# Mutating a minibinder against a Bacteroidota cold-shock protein

The target is a cold-shock protein from Bacteroidota.

Target sequence: MRKGTVIAYNTKIGHGIIKDTNNQKIKFHLESKEQVSRLDFVQFDIAFVNGSLRAVDVSKIHDSEVISLK

Starting binder sequence: SNFADEKAYELAGQLEDIFALLAEGKDREAKKVANDFFKDLGKVEERLYESENGRELMRITLEMVGNPNADYKELRREAKRLREKIEREKRNQ

The predicted pose of the binder on its target:
């Protein structure tokens, strides 16, 4: 399980970018309108999808959990 | 960079289709084309940074993903101009 920040997300096409704790940018895709927005803290896993690394199982981290990231 | 330019040309055509659909409010259709676009992009993305045209393709893509106020008619024109630039450069070789 990895953690990061959503730095871009287009709700019309369902594609976005996460910046992880190592400042690496990772693309993700959501099948439906999802509850992530730019600047949300998220947790996710890494998977190889169609020849590239993607963030999968993306979910928002609650504010109480953000303190443990420090 | 010939590989990067060839792929940037193909991907820019897909971007034109996505932006046309978004500009028409056909978001569901645009999402389906975008899914295919990102699959194809993922296969070649690192190679795209090898050329100026590939880097321009990436700039347009990131604007699509990251700008909530993106003007899809203008982005379509940018993708079309990129394809035309690549065609001109190929004719001059």
């Amino acid at each position: 399980m990895r953690k990061g920040t959503v730095i871009a997300y287009n709700t019309k096409i369902g594609h976005g970018i996460i910046k992880d704790t190592n400042n690496q940018k990772i693309k993700f895709h959501l099948e439906s309108k999802e509850q992530v927005s730019r600047l949300d803290f998220v947790q996710f896993d890494i998977a190889f999808v169609n020849g590239s690394l993607r963030a999968v199982d993306v979910s928002k981290i609650h504010d109480s959990e953000v303190i443990s990231l420090k | 960079s010939n590989f990067a330019d060839e792929k940037a040309y193909e991907l820019a055509g897909q971007l034109e289709d996505i932006f046309a659909l978004l500009a028409e409010g056909k978001d569901r259709e645009a999402k389906k084309v975008a899914n295919d676009f990102f699959k194809d992009l993922g296969k070649v993305e690192e190679r795209l940074y090898e050329s100026e045209n590939g880097r321009e393709l990436m700039r347009i893509t990131l604007e699509m993903v990251g700008n909530p106020n993106a003007d899809y008619k203008e982005l379509r024109r940018e993708a079309k101009r990129l394809r035309e630039k690549i065609e001109r450069e190929k004719r001059n070789q």

All structures and binding effects described here are computed predictions, untested by experiment.

## Trial 1: E45Q

E45Q, in the binder's second helix, is predicted to bind far more weakly than the starting design, our initial reference. Binder Glu45 forms a salt bridge with target Lys27. Glutamine has nearly the same shape but no charge, and the mutant cannot be placed reliably on the target, which suggests that the charge matters.

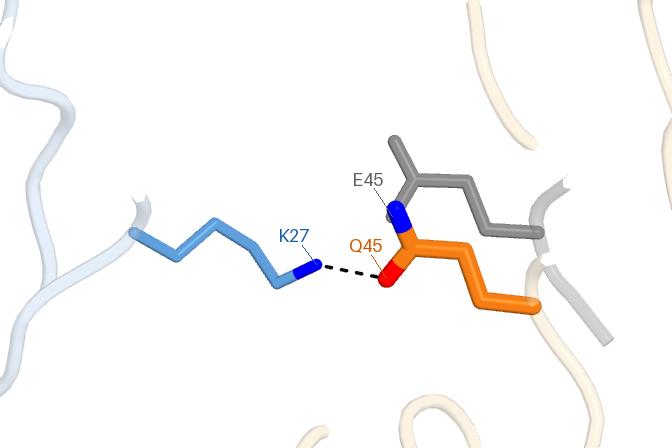
E45Q beside target Lys27, with the old side chain in gray, the new one in orange and the target in blue. Here and below, any dashes link polar atoms that lie close in one sampled model; the text goes by what most predictions agree on, which may be fewer bonds.

## Trial 2: E45L

With E45L, predicted affinity again falls sharply. Leucine offers only a hydrocarbon surface to the positive charge of target Lys27, and no dependable complex emerges. Since neither a polar nor a nonpolar neutral residue substitutes for glutamate, the missing salt bridge is the likely common cause.

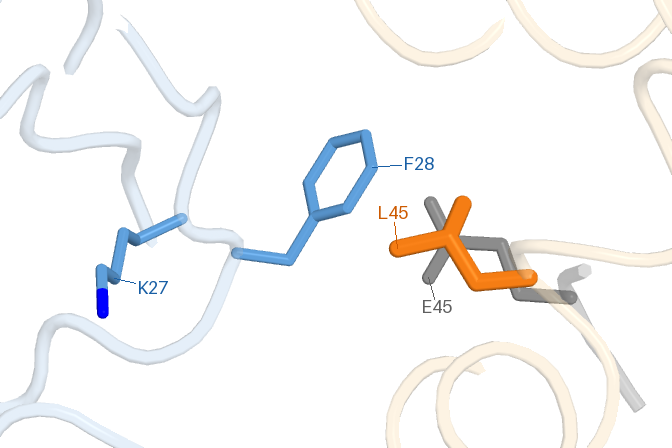
E45L shown with target Lys27 and Phe28.

## Trial 3: G42Y

G42Y, also in helix 2, is disfavored by the calculation. Binder Gly42 only grazes target Gly51 and Ser52, whereas tyrosine lies against target Lys27, Ser52 and Arg54. Meanwhile, binder Phe38 gains contact with target Ile13 but loses its backbone hydrogen bond to target Arg54. The added bulk may shift neighboring interactions at a cost that the extra contact does not repay.

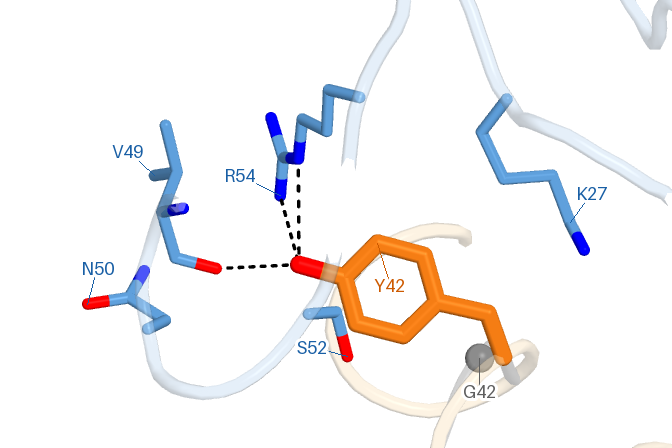
G42Y, with the old binder overlaid on the new pose, near target Lys27, Val49, Asn50, Ser52 and Arg54.

## Trial 4: Y72V

Y72V, in helix 4, is predicted to diminish binding. Binder Tyr72 hydrogen-bonds to Asn10 on a target strand, while valine makes no consistent contact with the target. Being short and without a hydroxyl, it probably lacks both the reach and the chemistry for this bond.

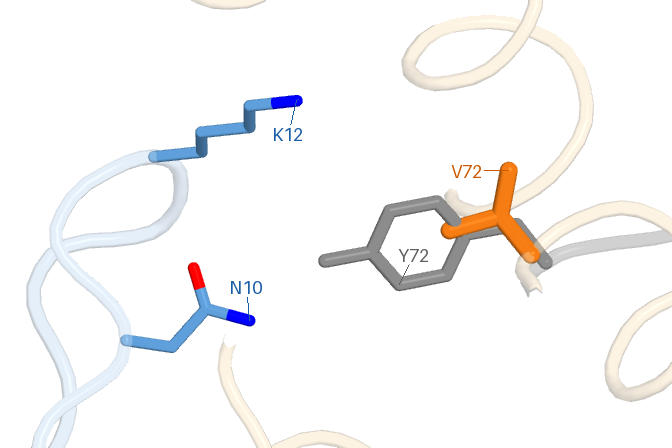
Y72V shown with target Asn10 and Lys12.

## Trial 5: A34G

The helix 2 mutation A34G is predicted to bind worse. The methyl group of binder Ala34 rests against Ile13 in a target loop, and with glycine the binder's placement becomes uncertain. Glycine removes that methyl and also tends to destabilize helices, so either effect could contribute.

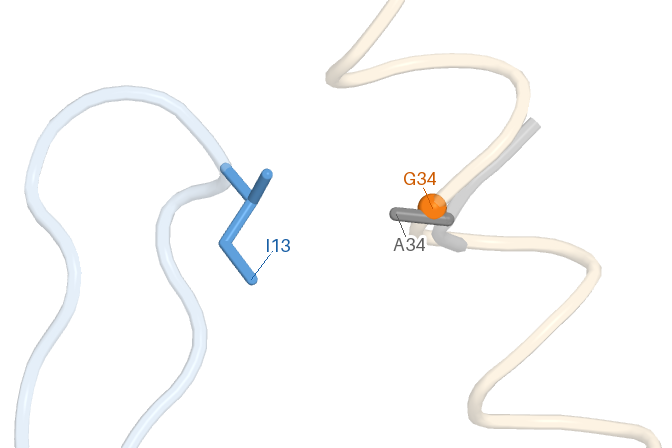
A34G beside target Ile13.

## Trial 6: K43V

K43V, further along helix 2, is predicted to bind more tightly and becomes the new reference. Both lysine and valine merely brush target Asn50, so the contacts do not explain the gain. Subsequent trials carry Val43.

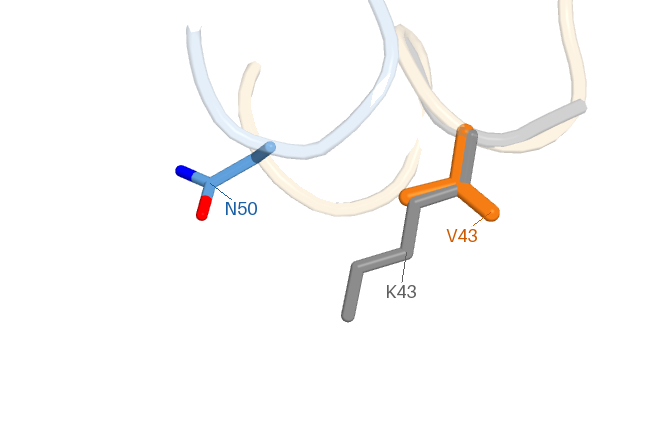
K43V beside target Asn50.

## Trial 7: A34E

A34E is strongly disfavored by the calculation. A long, charged side chain replaces the methyl that meets target Ile13, and the model gives no trustworthy arrangement of the two proteins. Taken with A34G, this suggests a snug, nonpolar site that glycine underfills and glutamate suits in neither size nor charge.

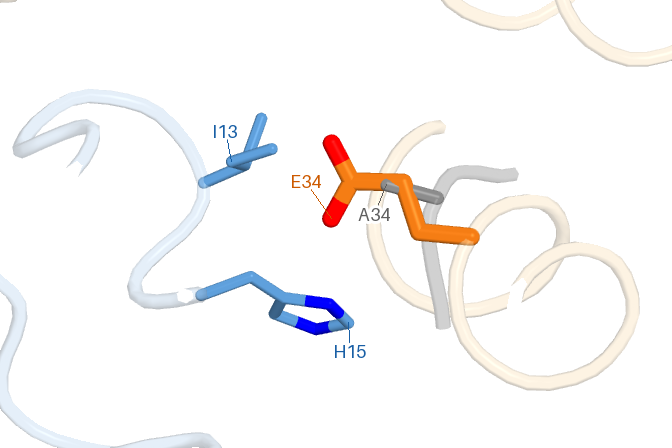
A34E shown with target Ile13 and His15.

## Trial 8: V65S

With V65S, in helix 3, predicted affinity falls steeply. Binder Val65 nestles against target Ala8, Gly16 and Ile17, while its backbone hydrogen-bonds to the backbone of target Tyr9 and Asn10. The serine variant has no well-defined binding mode. Serine could in principle make the same backbone bonds, so nonpolar packing may be what holds this segment in place.

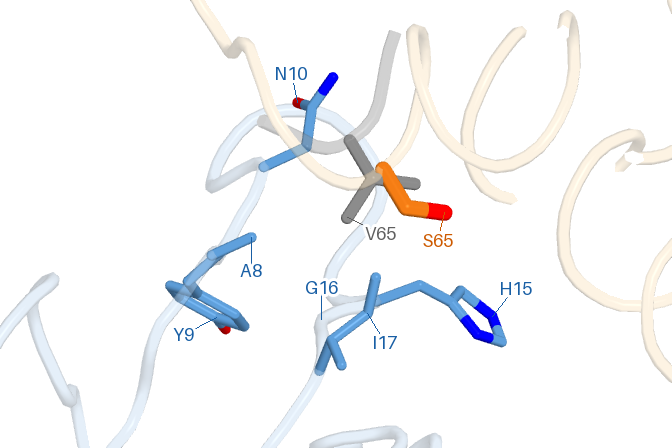
V65S among target Ala8, Tyr9, Asn10, His15, Gly16 and Ile17.

## Trial 9: F38H

F38H, in helix 2, is predicted to bind much worse. Binder Phe38 leans on target His15 and makes a backbone hydrogen bond with target Arg54. Histidine retains an aromatic ring, but a smaller, more polar one, and the modeled complex becomes unreliable. Aromatic character alone appears insufficient here.

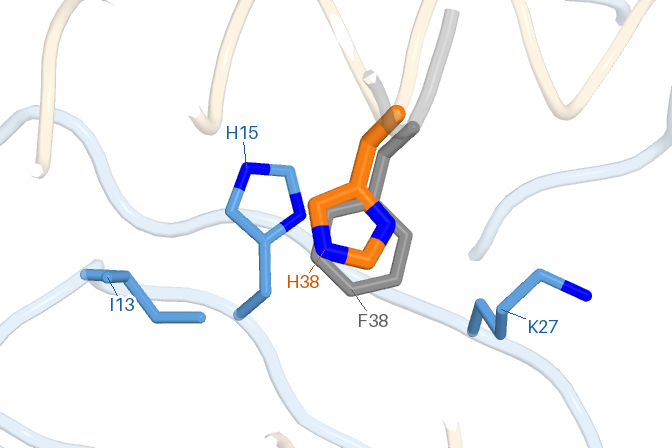
F38H shown with target Ile13, His15 and Lys27.

## Trial 10: M64S

M64S, in helix 3, is predicted to diminish binding greatly. Binder Met64 presses against target Ile13 and has a backbone hydrogen bond with target Asn10. With serine, the calculation cannot settle where the binder sits. As at position 65, a hydrophobic side chain may be needed to support the backbone interaction.

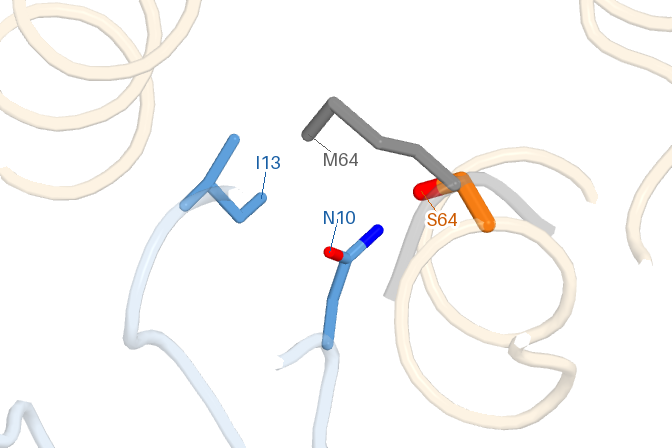
M64S beside target Asn10 and Ile13.

## Trial 11: F38Q

F38Q is predicted to bind far more weakly than the reference. A flexible amide replaces the ring that meets target His15, leaving the bound geometry in doubt. Both replacements for binder Phe38 are smaller and more polar, which points to a need for its broad hydrophobic face.

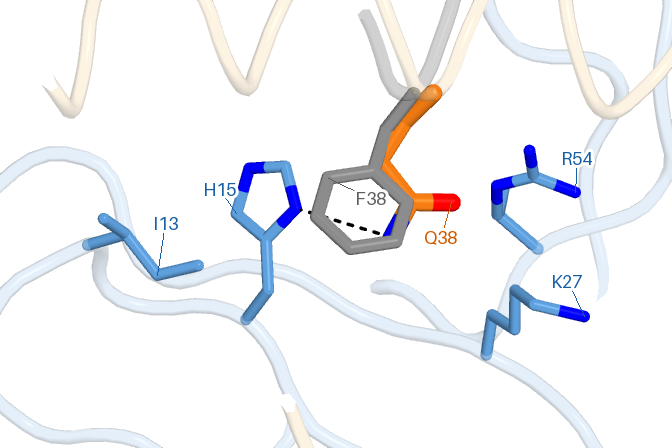
F38Q shown with target Ile13, His15, Lys27 and Arg54.

## Trial 12: V65M

V65M is predicted to boost binding, and it joins K43V in the reference. Methionine preserves the backbone bonds to target Tyr9 and Asn10 and the packing against Gly16 and Ile17. It gives up target Ala8 but reaches His15 and Lys27, and binder Pro68 gains a backbone hydrogen bond with target Lys12. The longer, flexible side chain plausibly covers the target's strands better while keeping the nonpolar character that serine lacks.

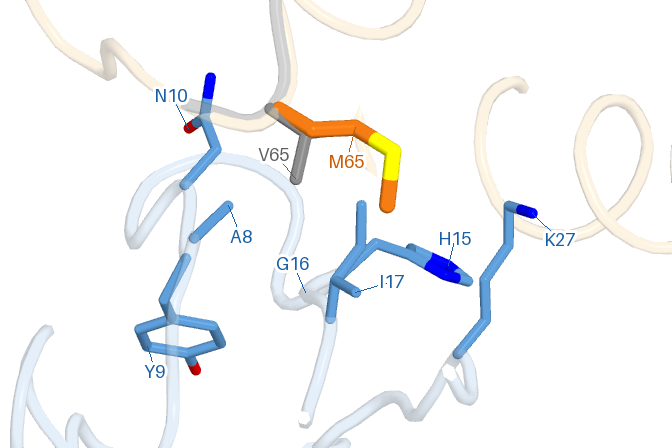
V65M among target Ala8, Tyr9, Asn10, His15, Gly16, Ile17 and Lys27.

## Trial 13: M65W

With M65W, predicted affinity falls a long way. Binder Met65 fits against target His15, Gly16, Ile17 and Lys27, but no convincing fit is found for tryptophan. Its large, rigid rings may prevent the two backbones from pairing. Across the variants tried, this position seems to prefer a nonpolar side chain of moderate size.

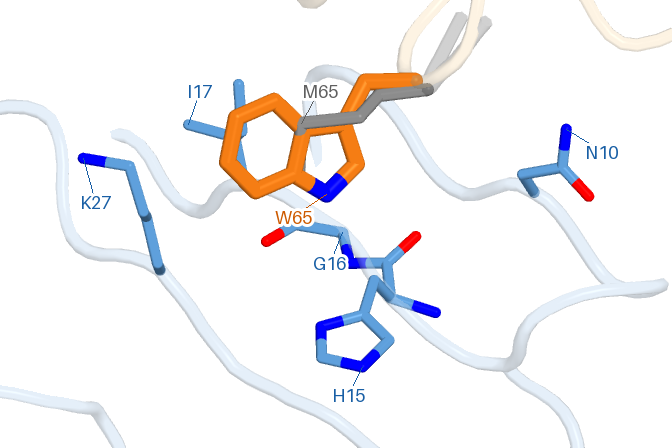
M65W among target Asn10, His15, Gly16, Ile17 and Lys27.

## Trial 14: N35R

N35R, in helix 2, is predicted to bind more weakly. Binder Asn35 hydrogen-bonds to target His15, and arginine trades this for a salt bridge with target Glu31. One helical turn away, binder Lys31 loses its packing against that glutamate and its hydrogen bonds to the backbone of target Leu30 and Glu31. The new salt bridge apparently brings less than it displaces.

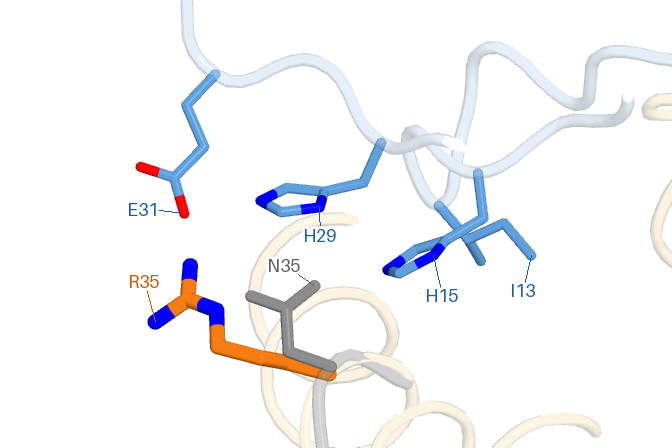
N35R shown with target Ile13, His15, His29 and Glu31.

## Trial 15: K31E

K31E, a charge reversal in helix 2, is favored by the calculation and enters the reference alongside K43V/V65M. Binder Lys31 contacts target Ile13 and Glu31 and hydrogen-bonds to the target backbone at Leu30 and Glu31. The binder's new glutamate keeps the Ile13 contact and exchanges the rest for a hydrogen bond to target His29, plus packing and a salt bridge with target Lys33. A negative charge seems to suit this patch, probably because it can pair with the lysine while accepting a bond from the histidine.

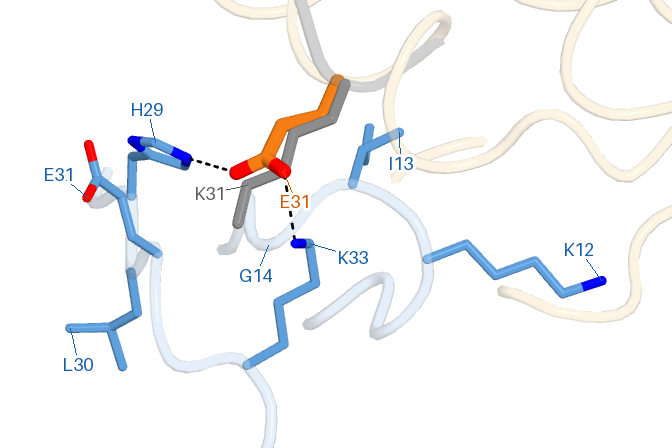
Binder mutation K31E among target Ile13, His29, Leu30, Glu31 and Lys33.

## Trial 16: N35Y

N35Y is predicted to diminish binding. In the current reference, binder Asn35 hydrogen-bonds to target His15 and His29. Tyrosine only skims these histidines and target Asn50, and binder Phe38 loses its contact with target Lys27. Like arginine, tyrosine may be too long to use the partners that asparagine's compact amide reaches.

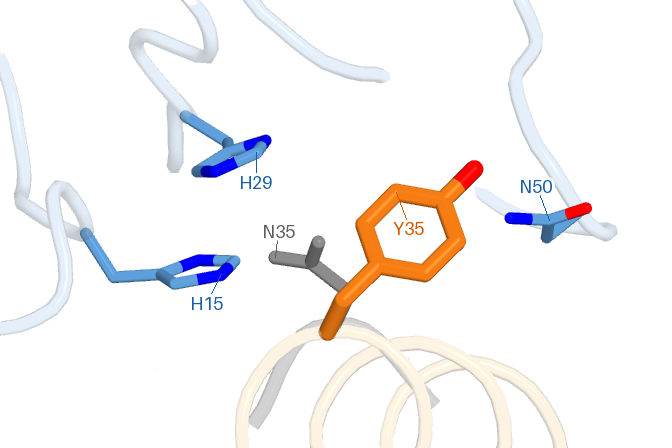
N35Y shown with target His15, His29 and Asn50.

## Trial 17: K39V

K39V, in helix 2, leaves predicted affinity essentially unchanged, so the reference keeps Lys39. Lysine and valine both sit against target Asn50, suggesting that this contact does not depend on a positive charge.

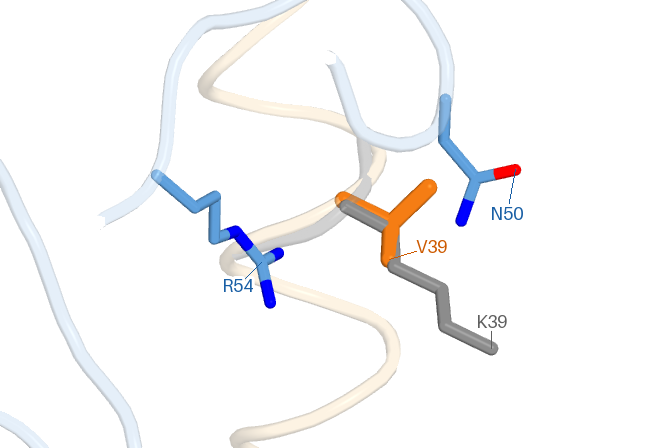
K39V beside target Asn50 and Arg54.

## The final design: K31E/K43V/V65M

The best design overall carries K31E/K43V/V65M. It is predicted to bind far more tightly than the starting design, and its interface is modeled with confidence.

Final binder sequence: SNFADEKAYELAGQLEDIFALLAEGKDREAEKVANDFFKDLGVVEERLYESENGRELMRITLEMMGNPNADYKELRREAKRLREKIEREKRNQ

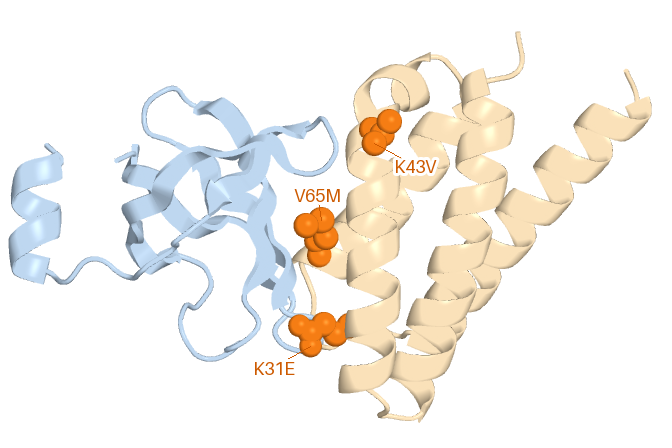
The whole final complex, with the target in pale blue, the binder in pale orange and the K31E/K43V/V65M side chains as orange spheres.

## What this target wants from a binder

The predictions favor a nonpolar center with closely matched side-chain sizes. Binder Leu22, Ala34 and Met64 gather around target Ile13, and binder Phe38 covers target His15. At binder position 65, methionine is the best of the residues tried, spreading over the target's strands while its backbone pairs with target Tyr9 and Asn10.

Around this center, the calculations favor specific polar partners: binder Glu45 for target Lys27, binder Glu31 for target His29 and Lys33, binder Asn35 for target His15 and His29, and binder Tyr72 for target Asn10. Binder position 39 accepts lysine or valine, while valine is preferred at 43 for reasons the contacts leave open.

The changes predicted to cost most are neutralizing binder Glu45, putting polar residues at 34, 38, 64 or 65, and enlarging 65 to tryptophan. Glycine at 34, long side chains at 35, tyrosine at 42 and valine at 72 are also disfavored. A new contact is best judged together with whatever its neighbors lose.